The target is a DUF1493 family protein from an unclassified Duganella.

Target sequence: MKNYIWNELENFVRKEVGVFPAKILKRDTSLEDDLDVTGDDSDIFMEKFFGHFQVNVGDFDIDRYFSGEGGGLLGMLTKAILLKNAGKPNKIPLTLGMLEKAIVLKIWDTKQIESGI

Starting Fv, with heavy (HC) and light (LC) chains each numbered sequentially: VH: EVQLQESGPSLVKPSQTLSLTCSVTGDSVSSDNWSWIRKFPGNKLEYMGYIISVGSTGYHPSLKSRISITRDTSKNQYYLQLNSVTTEDTATYYCARNNGDYWGQGTSVTVSS VL: DIVLTQSPATLSVTPGDSVSLSCRASQSVLSFLHWYQQKSHESPRLLIKYASTLESGIPSRFSGSGSGTDFTLSINSVETEDFGMYFCQQNYKFPSTFGGGTKLEIK

Here is the predicted structure of the unmutated complex.
């Protein structure tokens, strides 16, 4: 059962993102950092993910995981300065393992999805 | 076939705690997520919160200070507690699977002196 | 909270008429918009999920369309059992919210 869920998730990600066949997808692969799912593409990806796997959106907050729209070069420089001063990234990586966990739980519950990271 | 049934008091005094039970048949409380939704006089629906398969909960921000959703997997039931009720909590309370693919029949609760 | 505005508040029709019910969101909910029917003295029943997907067991005369902020529930050839309340619900941003409802009643 778990291998079935992972295989279905991997197929979905490869199709929706357009991942090269040779790239190995792991549970720690990040949507934004490793697969370049950003901006409007992140909205589209997450919409299709929740719909395809019939996962309740729960308390999902896209701004927690993806860089915001309208950042531009000045916005990105401002965020970089803030992150340097705070010592932590402005966002949490959304990994394929987190997506798999949401499928198993049938809902995005941020506390549970992010536990064990 | 999944069935949900609410039970509890129909009358609660202000400042008391409202406690409701949802009894589930045809599915396991531990295998899905479950919610409480209420309908006020005038047909206004409010999503109150949820409990998921592993027991984690999420609550409407306006209720977070006085709501608790719990479960008993051995009885296949989950529960609503709403503390410090006022007349504004008068409503029909529904339990539902997920966000509403199955609903209970609802139980009418009046908060009155 | 995302506000859903349903219109009209009441729709009076004769069986056999075709109707459309509107739901508008205060901000985009993508396609995470669901439709429910509630008849008198009954619990709500899910009709349409994800804006346009017909729930199993629901008659094909029901259909849904829209995305973003504007959504429509359509009923082709209303039948006598269709009279009652209709609610939309968004499940895009927590907390989930509902529209105020449209009452479908016999003319």
């Amino acid at each position: 059962m778990k291998n079935y869920i992972w295989n279905e998730l991997e197929n979905f990600v490869r199709k929706e993102v357009g991942v090269f066949p040779a790239k190995i997808l792991k549970r720690d692969t990040s949507l934004e950092d490793d697969l370049d799912v950003t901006g409007d593409d992140s909205d589209i990806f997450m919409e299709k993910f929740f719909g395809h796997f019939q996962v309740n959106v729960g308390d999902f907050d896209i701004d927690r995981y993806f860089s915001g729209e309208g950042g531009g070069l000045l916005g990105m420089l401002t965020k970089a300065i803030l992150l340097k001063n705070a010592g932590k990234p402005n966002k949490i990586p959304l990994t394929l393992g987190m997506l798999e966990k949401a499928i198993v739980l049938k809902i995005w519950d941020t506390k549970q999805i992010e536990s064990g990271i | 076939e999944v069935q949900l049934q609410e039970s509890g008091p129909s009358l609660v005094k202000p400042s008391q705690t409202l406690s409701l039970t949802c009894s589930v048949t045809g599915d396991s409380v531990s295998s899905d997520n479950w919610s409480w939704i209420r309908k006020f006089p005038g047909n206004k629906l409010e999503y109150m919160g949820y409990i998921i398969s592993v027991g984690s909960t999420g609550y409407h921000p306006s209720l977070k200070s006085r709501i608790s959703i719990t479960r008993d997997t051995s009885k296949n039931q989950y529960y609503l507690q709403l503390n410090s009720v006022t007349t504004e909590d008068t409503a029909t309370y529904y339990c539902a699977r997920n966000n509403g693919d199955y609903w209970g029949q609802g139980t009418s609760v009046t908060v009155s002196s | 909270d995302i506000v859903l505005t349903q219109s009209p508040a009441t729709l009076s029709v004769t069986p056999g008429d075709s109707v459309s019910l509107s739901c508008r969101a205060s901000q985009s909910v993508l396609s995470f918009l669901h439709w429910y029917q509630q008849k008198s003295h009954e619990s709500p029943r899910l009709l349409i999920k994800y804006a346009s997907t017909l729930e199993s067991g629901i008659p094909s005369r029901f259909s849904g369309s829209g995305s973003g902020t504007d959504f429509t529930l359509s009923i082709n050839s209303v039948e006598t059992e269709d009279f009652g309340m209709y609610f939309c619900q968004q499940n895009y941003k927590f907390p989930s919210t509902f529209g105020g409802g449209t009452k479908l009643e016999i003319k």

All structures and binding effects here are computed predictions for the interface, not measurements.

The first candidate is HC Y50→D, in CDR-H2, where the tyrosine lies against target I107 and hydrogen-bonds to target D109. This one is flagged as probably far looser than the parent sequence, and the tyrosine stays. The aspartate cannot be placed reliably, so the reason is an inference: it removes a ring from a hydrophobic neighbour and may bring a negative charge near another carboxylate.

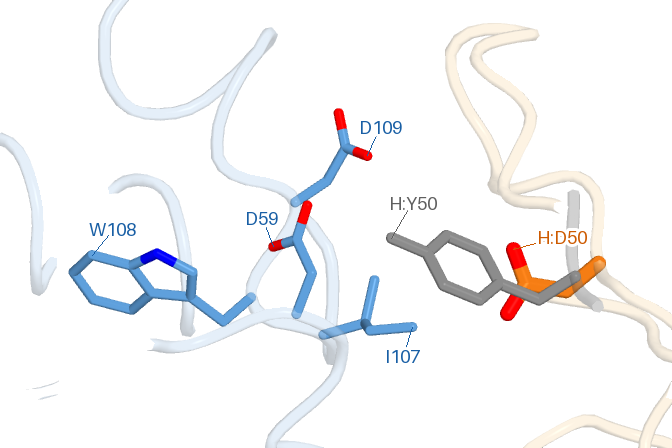
HC Y50→D beside target D59, I107, W108 and D109, with the old side chain gray, the new one orange and target residues blue. Throughout, dashed lines are the polar contacts of just the one model drawn; the description keeps to bonds found in a majority of the models.

Next come HC V54→T and HC G58→N, also in CDR-H2. The valine touches target L105 and Q112, while the glycine has no consistent partner. Predicted binding after these swaps is better than that of the parent sequence, and both are carried forward. The threonine still rests on target Q112, and the asparagine reaches target D59 with a hydrogen bond. That added bond is a plausible source of the gain, though neither swap is tested alone.

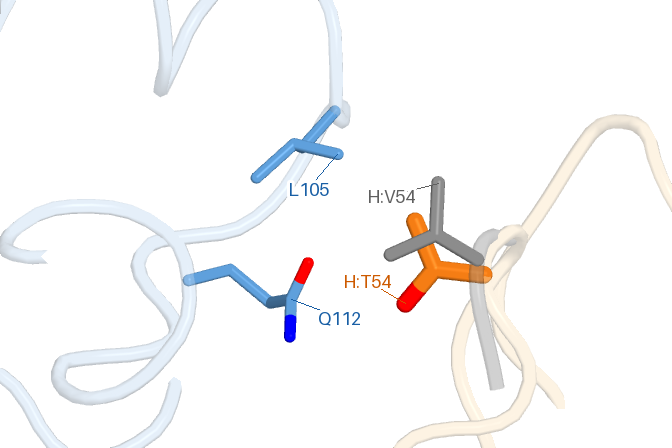
HC V54→T with target L105 and Q112.

HC N33→I is paired with LC Y92→L. The CDR-H1 asparagine sits against target I107, and the CDR-L3 tyrosine grazes target V57, F60 and I62. Compared with the parent sequence, the pair is predicted to reduce affinity, so it is dropped. The isoleucine contacts target K106 and I107, but the leucine only brushes target V57. Hydrogen bonds from the HC S31 backbone to target K106 and from HC N58 to target D59 also disappear. Either swap could be responsible.

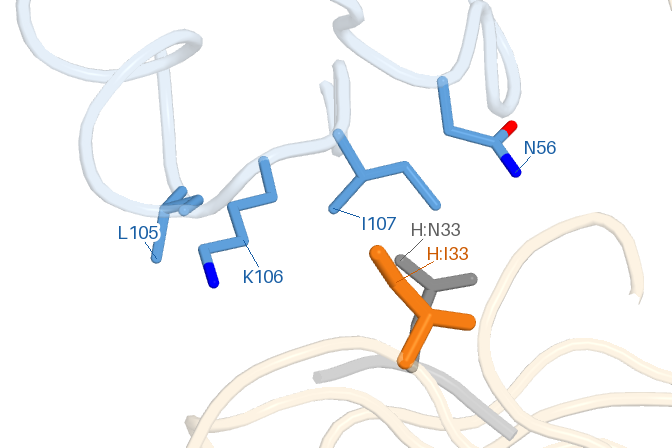
HC N33→I among target N56, L105, K106 and I107.

In CDR-H3, HC N98→R replaces an asparagine that hydrogen-bonds to target N56. The candidate's predicted engagement with the target remains steady, and the asparagine is retained. The arginine ends up near the like charge of target K106, while HC N33 picks up hydrogen bonds to target N56 and the K106 backbone. These may offset the lost bond and the repulsion.

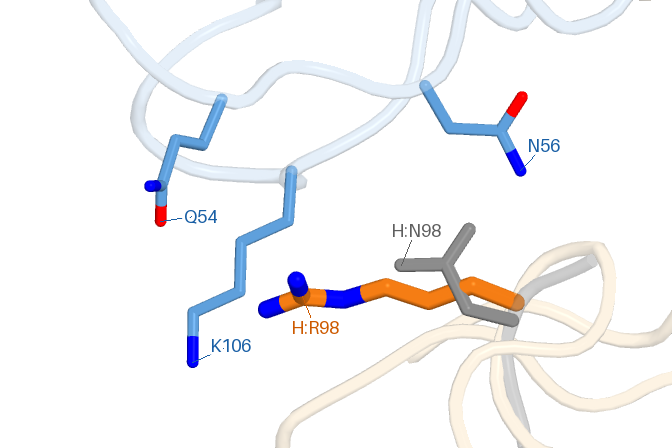
HC N98→R with target Q54, N56 and K106.

LC F32→V and LC N91→L arrive together. The CDR-L1 phenylalanine lies across target E47, F50 and V57, and the CDR-L3 asparagine hydrogen-bonds to target N56. In the modelled complex this is a strongly affinity-reducing change, and it is discarded. The valine just reaches target V57, and the leucine only skims N56 and V57. HC N98 also loses its bond to target N56, and new contacts elsewhere evidently do not compensate. Thinner packing and a disturbed polar network could both contribute.

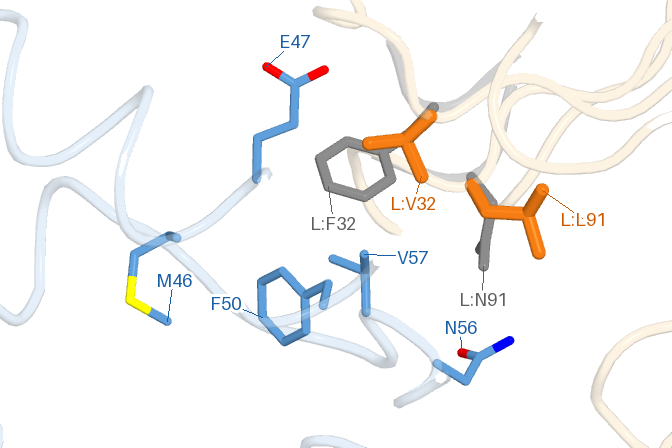
LC F32→V and LC N91→L with target M46, E47, F50, N56 and V57.

LC Y50→F removes the hydroxyl from a CDR-L2 tyrosine in glancing contact with target F50, Q54 and V55. Relative to the parent sequence, it makes the computed interaction neither stronger nor weaker, and it is not adopted. The phenylalanine brushes target Q54, and the hydroxyl probably has little to do at this edge of the site.

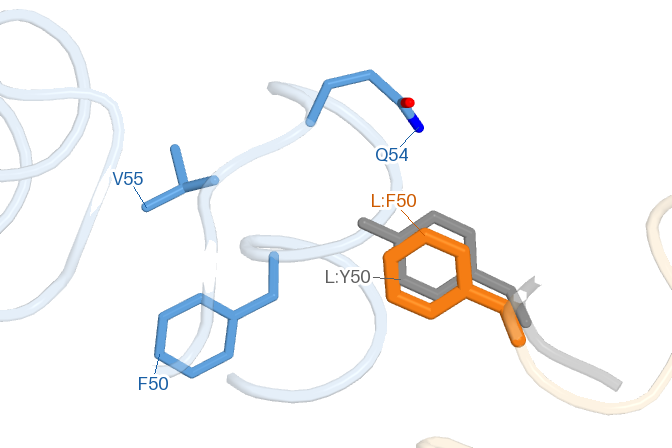
LC Y50→F near target F50, Q54 and V55.

The next candidate combines HC N98→Q with LC N91→Y, each replacing a hydrogen-bond partner of target N56. The prediction flags it as probably much looser than the parent sequence, which stands. The glutamine lies against target N56 and I107 without the hydrogen bond, and the tyrosine makes only faint contact with target V57. HC N99 lets go of target N56 as well. The collective loss of bonds around that amide is a likely cause, although the swaps cannot be separated.

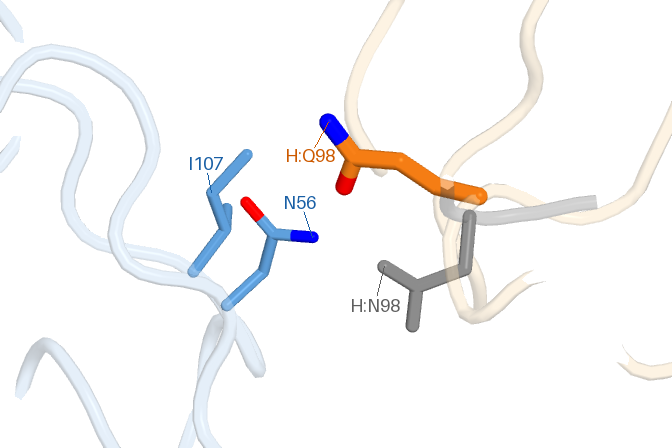
HC N98→Q with target N56 and I107.

LC N91→E and LC Y92→W alter neighbours in CDR-L3: the asparagine bonded to target N56 and the tyrosine that skims target V57, F60 and I62. Binding is expected to be better than that of the parent sequence, and both swaps are kept. The glutamate contacts target V57 and hydrogen-bonds to its backbone, while the tryptophan settles against target F50, V57, F60 and I62. The larger indole appears to cover a hydrophobic patch that tyrosine hardly reaches, but the credit belongs to the pair.

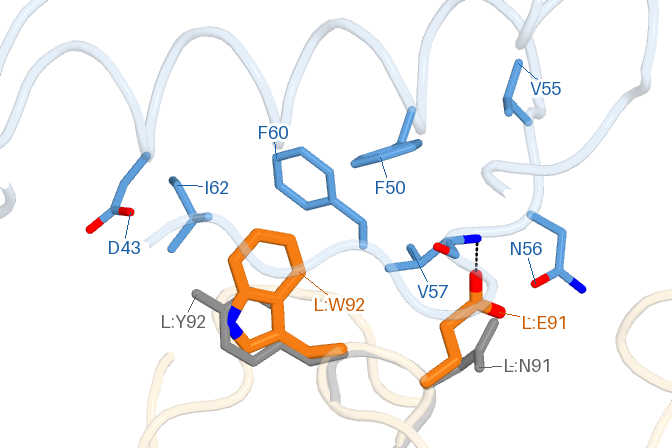
LC Y92→W and LC N91→E with target D43, F50, V55, N56, V57, F60 and I62.

On this background, LC F32→L replaces the ring lying on target E47, F50 and V57. It is predicted to preserve affinity, and the parent sequence keeps its phenylalanine. The leucine holds only target V57, which LC W92 no longer packs against. Meanwhile LC L30 meets target D43, LC Y50 meets target G51, and LC K49 hydrogen-bonds to target Q54, so the neighbours may make up the difference.

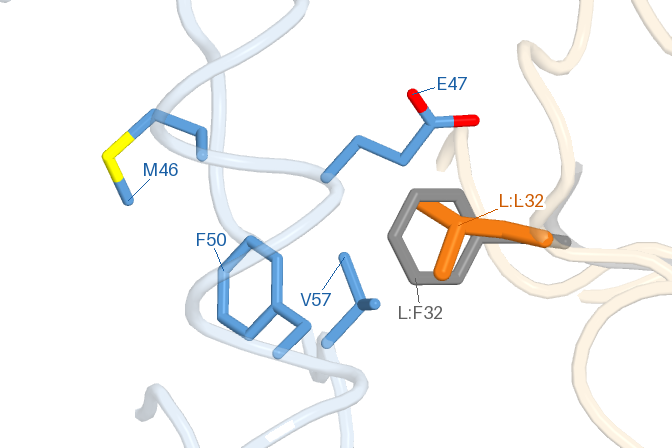
LC F32→L with target M46, E47, F50 and V57.

LC S96→Q lengthens a CDR-L3 residue that has no persistent contact with the target. Modelled engagement intensifies, and the swap joins the parent sequence. The glutamine hydrogen-bonds to the backbone of target G58, and LC E91 now also rests against target N56. The longer side chain presumably spans a gap that serine cannot, and because it is the only swap, the gain can be assigned to it.

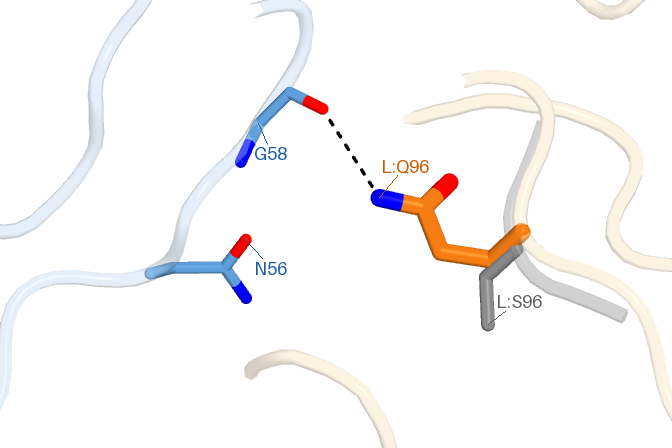
LC S96→Q with target N56 and G58.

HC Y50→V comes with LC F94→I. The tyrosine contacts target I107 and bonds to D109, and the CDR-L3 phenylalanine covers target G58 and D59. For the complex, this is computed to be an affinity-reducing change, and it is set aside. The isoleucine keeps the same partners, whereas the valine keeps target I107 but cannot bond to D109. The HC T57 backbone also loses a hydrogen bond to target K111. Given the earlier aspartate result, suspicion falls on losing the tyrosine, though the LC swap may contribute.

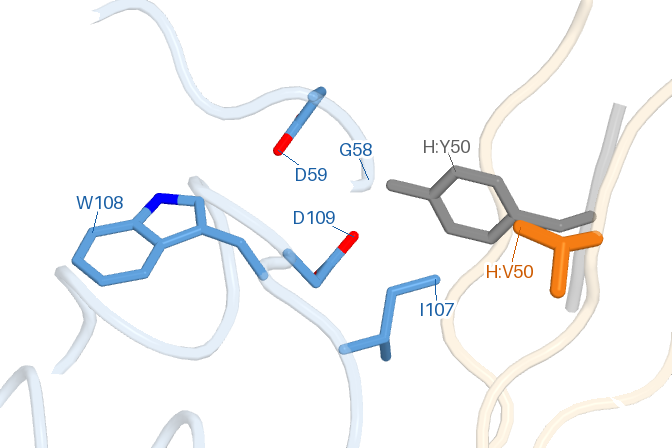
HC Y50→V with target G58, D59, I107, W108 and D109.

In CDR-L1, LC S31→R changes a serine that hydrogen-bonds to target E47 through both backbone and side chain. The predicted interaction is neither stronger nor weaker than that of the parent sequence, so serine remains. The arginine keeps the backbone bond and lies along target E47 without forming a salt bridge, while the one between HC D32 and target K106 is lost. An opposite charge nearby is apparently not enough for a gain.

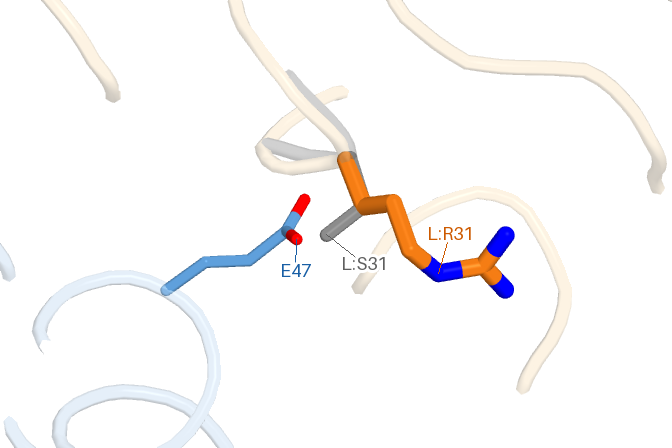
LC S31→R beside target E47.

LC F32→L returns, now with LC Q96 present, again removing the ring from target E47, F50 and V57. It is flagged as probably indistinguishable from the parent sequence and is not taken up. As before, the leucine retains target V57, and its neighbours gain contacts with target D43, G51 and Q54. LC W92 comes off target V57 and LC E91 off target N56, in what again looks like an even exchange.

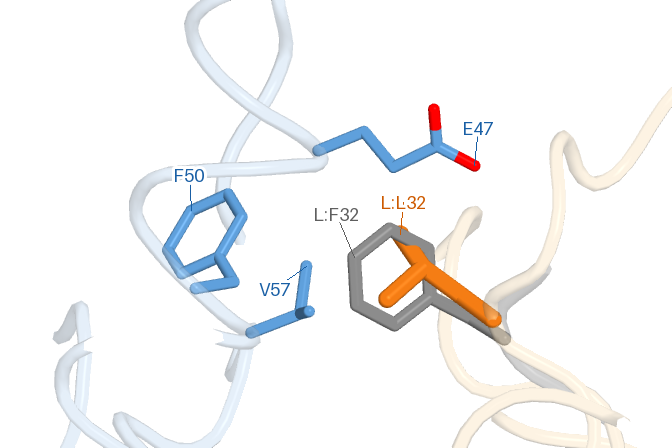
LC F32→L with target E47, F50 and V57.

Another candidate joins HC N58→D to LC W92→F. The asparagine hydrogen-bonds to target D59, and the tryptophan covers target F50, V57, F60 and I62. Computed binding is worse than that of the parent sequence, and neither swap is kept. The aspartate puts a negative charge beside target D59, and the phenylalanine retains only target I62. Repulsion and reduced hydrophobic coverage are both reasonable explanations, and a new bond from HC Y50 to target D59 does not rescue the pair.

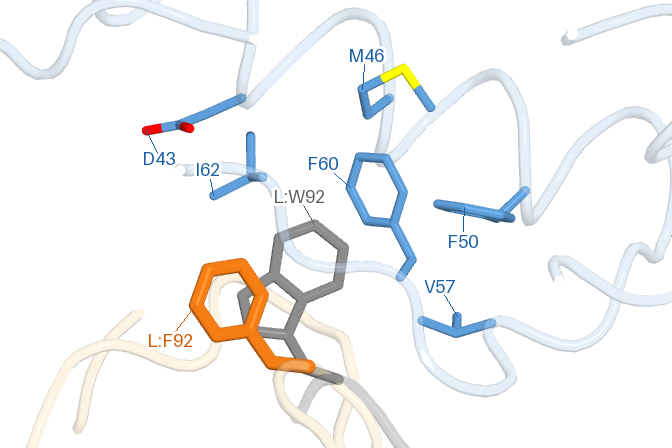
LC W92→F with target D43, M46, F50, V57, F60 and I62.

HC D32→N and LC E91→V each remove a carboxylate. The CDR-H1 aspartate forms a salt bridge with target K106, and the glutamate touches target N56 and V57, bonding to the latter's backbone. Together they are predicted to preserve affinity, leaving the parent sequence unchanged. The asparagine only grazes target K106, as the valine does V57. However, HC N33 gains bonds to target N56 and the K106 backbone, and LC K93 forms a salt bridge with target D61, which may balance the losses.

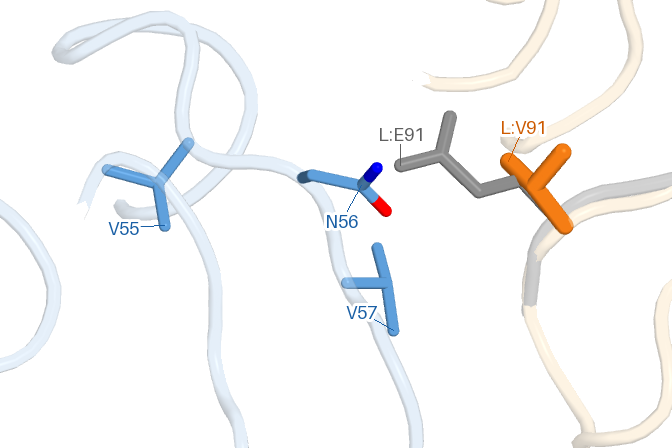
LC E91→V with target V55, N56 and V57.

HC N33→V is tried with LC Y50→I. The asparagine rests on target I107, and the tyrosine lightly touches target F50 and Q54. Engagement is expected to remain steady, and the swaps are not carried on. The valine keeps target I107 and the isoleucine brushes target G51. Some contacts elsewhere lapse, including the HC S31 backbone bond to target K106, and the contacts do not explain why this costs so little.

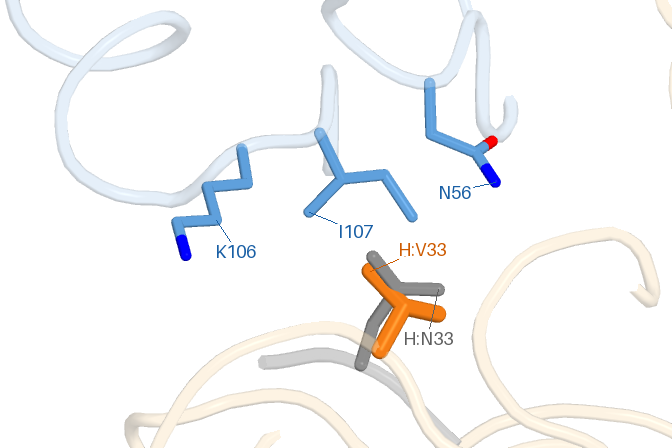
HC N33→V with target N56, K106 and I107.

LC S31→H revisits the serine whose backbone and hydroxyl bond to target E47. In the modelled complex it is an affinity-neutral change, and serine stays. The histidine reproduces those bonds and also leans on target E47, while HC D32 loses its salt bridge to target K106. Serine, arginine and histidine all share the backbone bond, which may be why they fare alike.

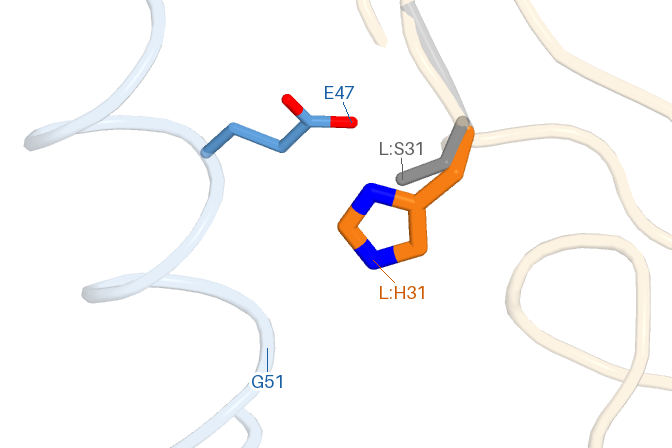
LC S31→H with target E47 and G51.

The best design overall carries HC V54→T, HC G58→N, LC N91→E, LC Y92→W and LC S96→Q. It is predicted to bind far better than the starting Fv, with a confidently modelled interface.

Final sequence: VH: EVQLQESGPSLVKPSQTLSLTCSVTGDSVSSDNWSWIRKFPGNKLEYMGYIISTGSTNYHPSLKSRISITRDTSKNQYYLQLNSVTTEDTATYYCARNNGDYWGQGTSVTVSS VL: DIVLTQSPATLSVTPGDSVSLSCRASQSVLSFLHWYQQKSHESPRLLIKYASTLESGIPSRFSGSGSGTDFTLSINSVETEDFGMYFCQQEWKFPQTFGGGTKLEIK

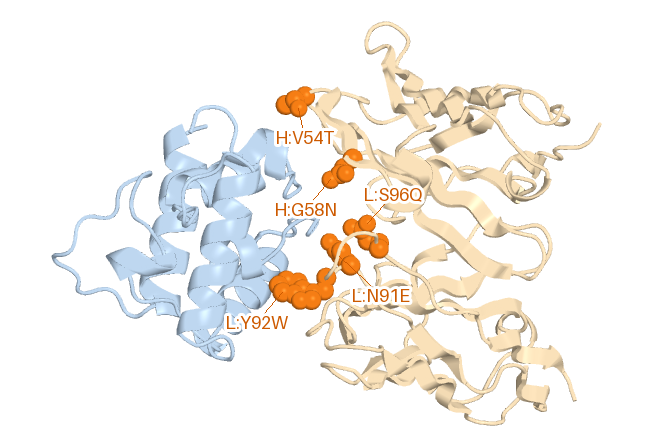
The whole final complex, with the target pale blue, the binder pale orange and side chains that differ from the start as orange spheres.

On the HC side, the predictions favor tyrosine at HC 50, offering a ring to target I107 and a hydroxyl to target D109. Around it, HC I52 supplies hydrophobic packing and HC T54 and S56 bond to target Q112 and D109, though none is tested alone. A neutral amide at HC 58 suits target D59. On the LC side, they favor tryptophan at LC 92 over target F50, V57, F60 and I62, together with glutamate at LC 91 and glutamine at LC 96, polar side chains long enough to reach the target backbone at V57 and G58. HC N98 and N99 provide amide partners for target N56.

The predictions tolerate the swaps tried at LC 31 and LC 50, leucine at LC 32, and valine at LC 91 alongside HC D32→N, while added arginines bring no benefit. They disfavor replacing HC Y50 with a small or acidic residue. On the evidence of paired swaps, they also argue against an acid facing target D59, a smaller side chain at LC 92, valine at LC 32 with leucine at LC 91, and stripping target N56 of several hydrogen-bond partners at once.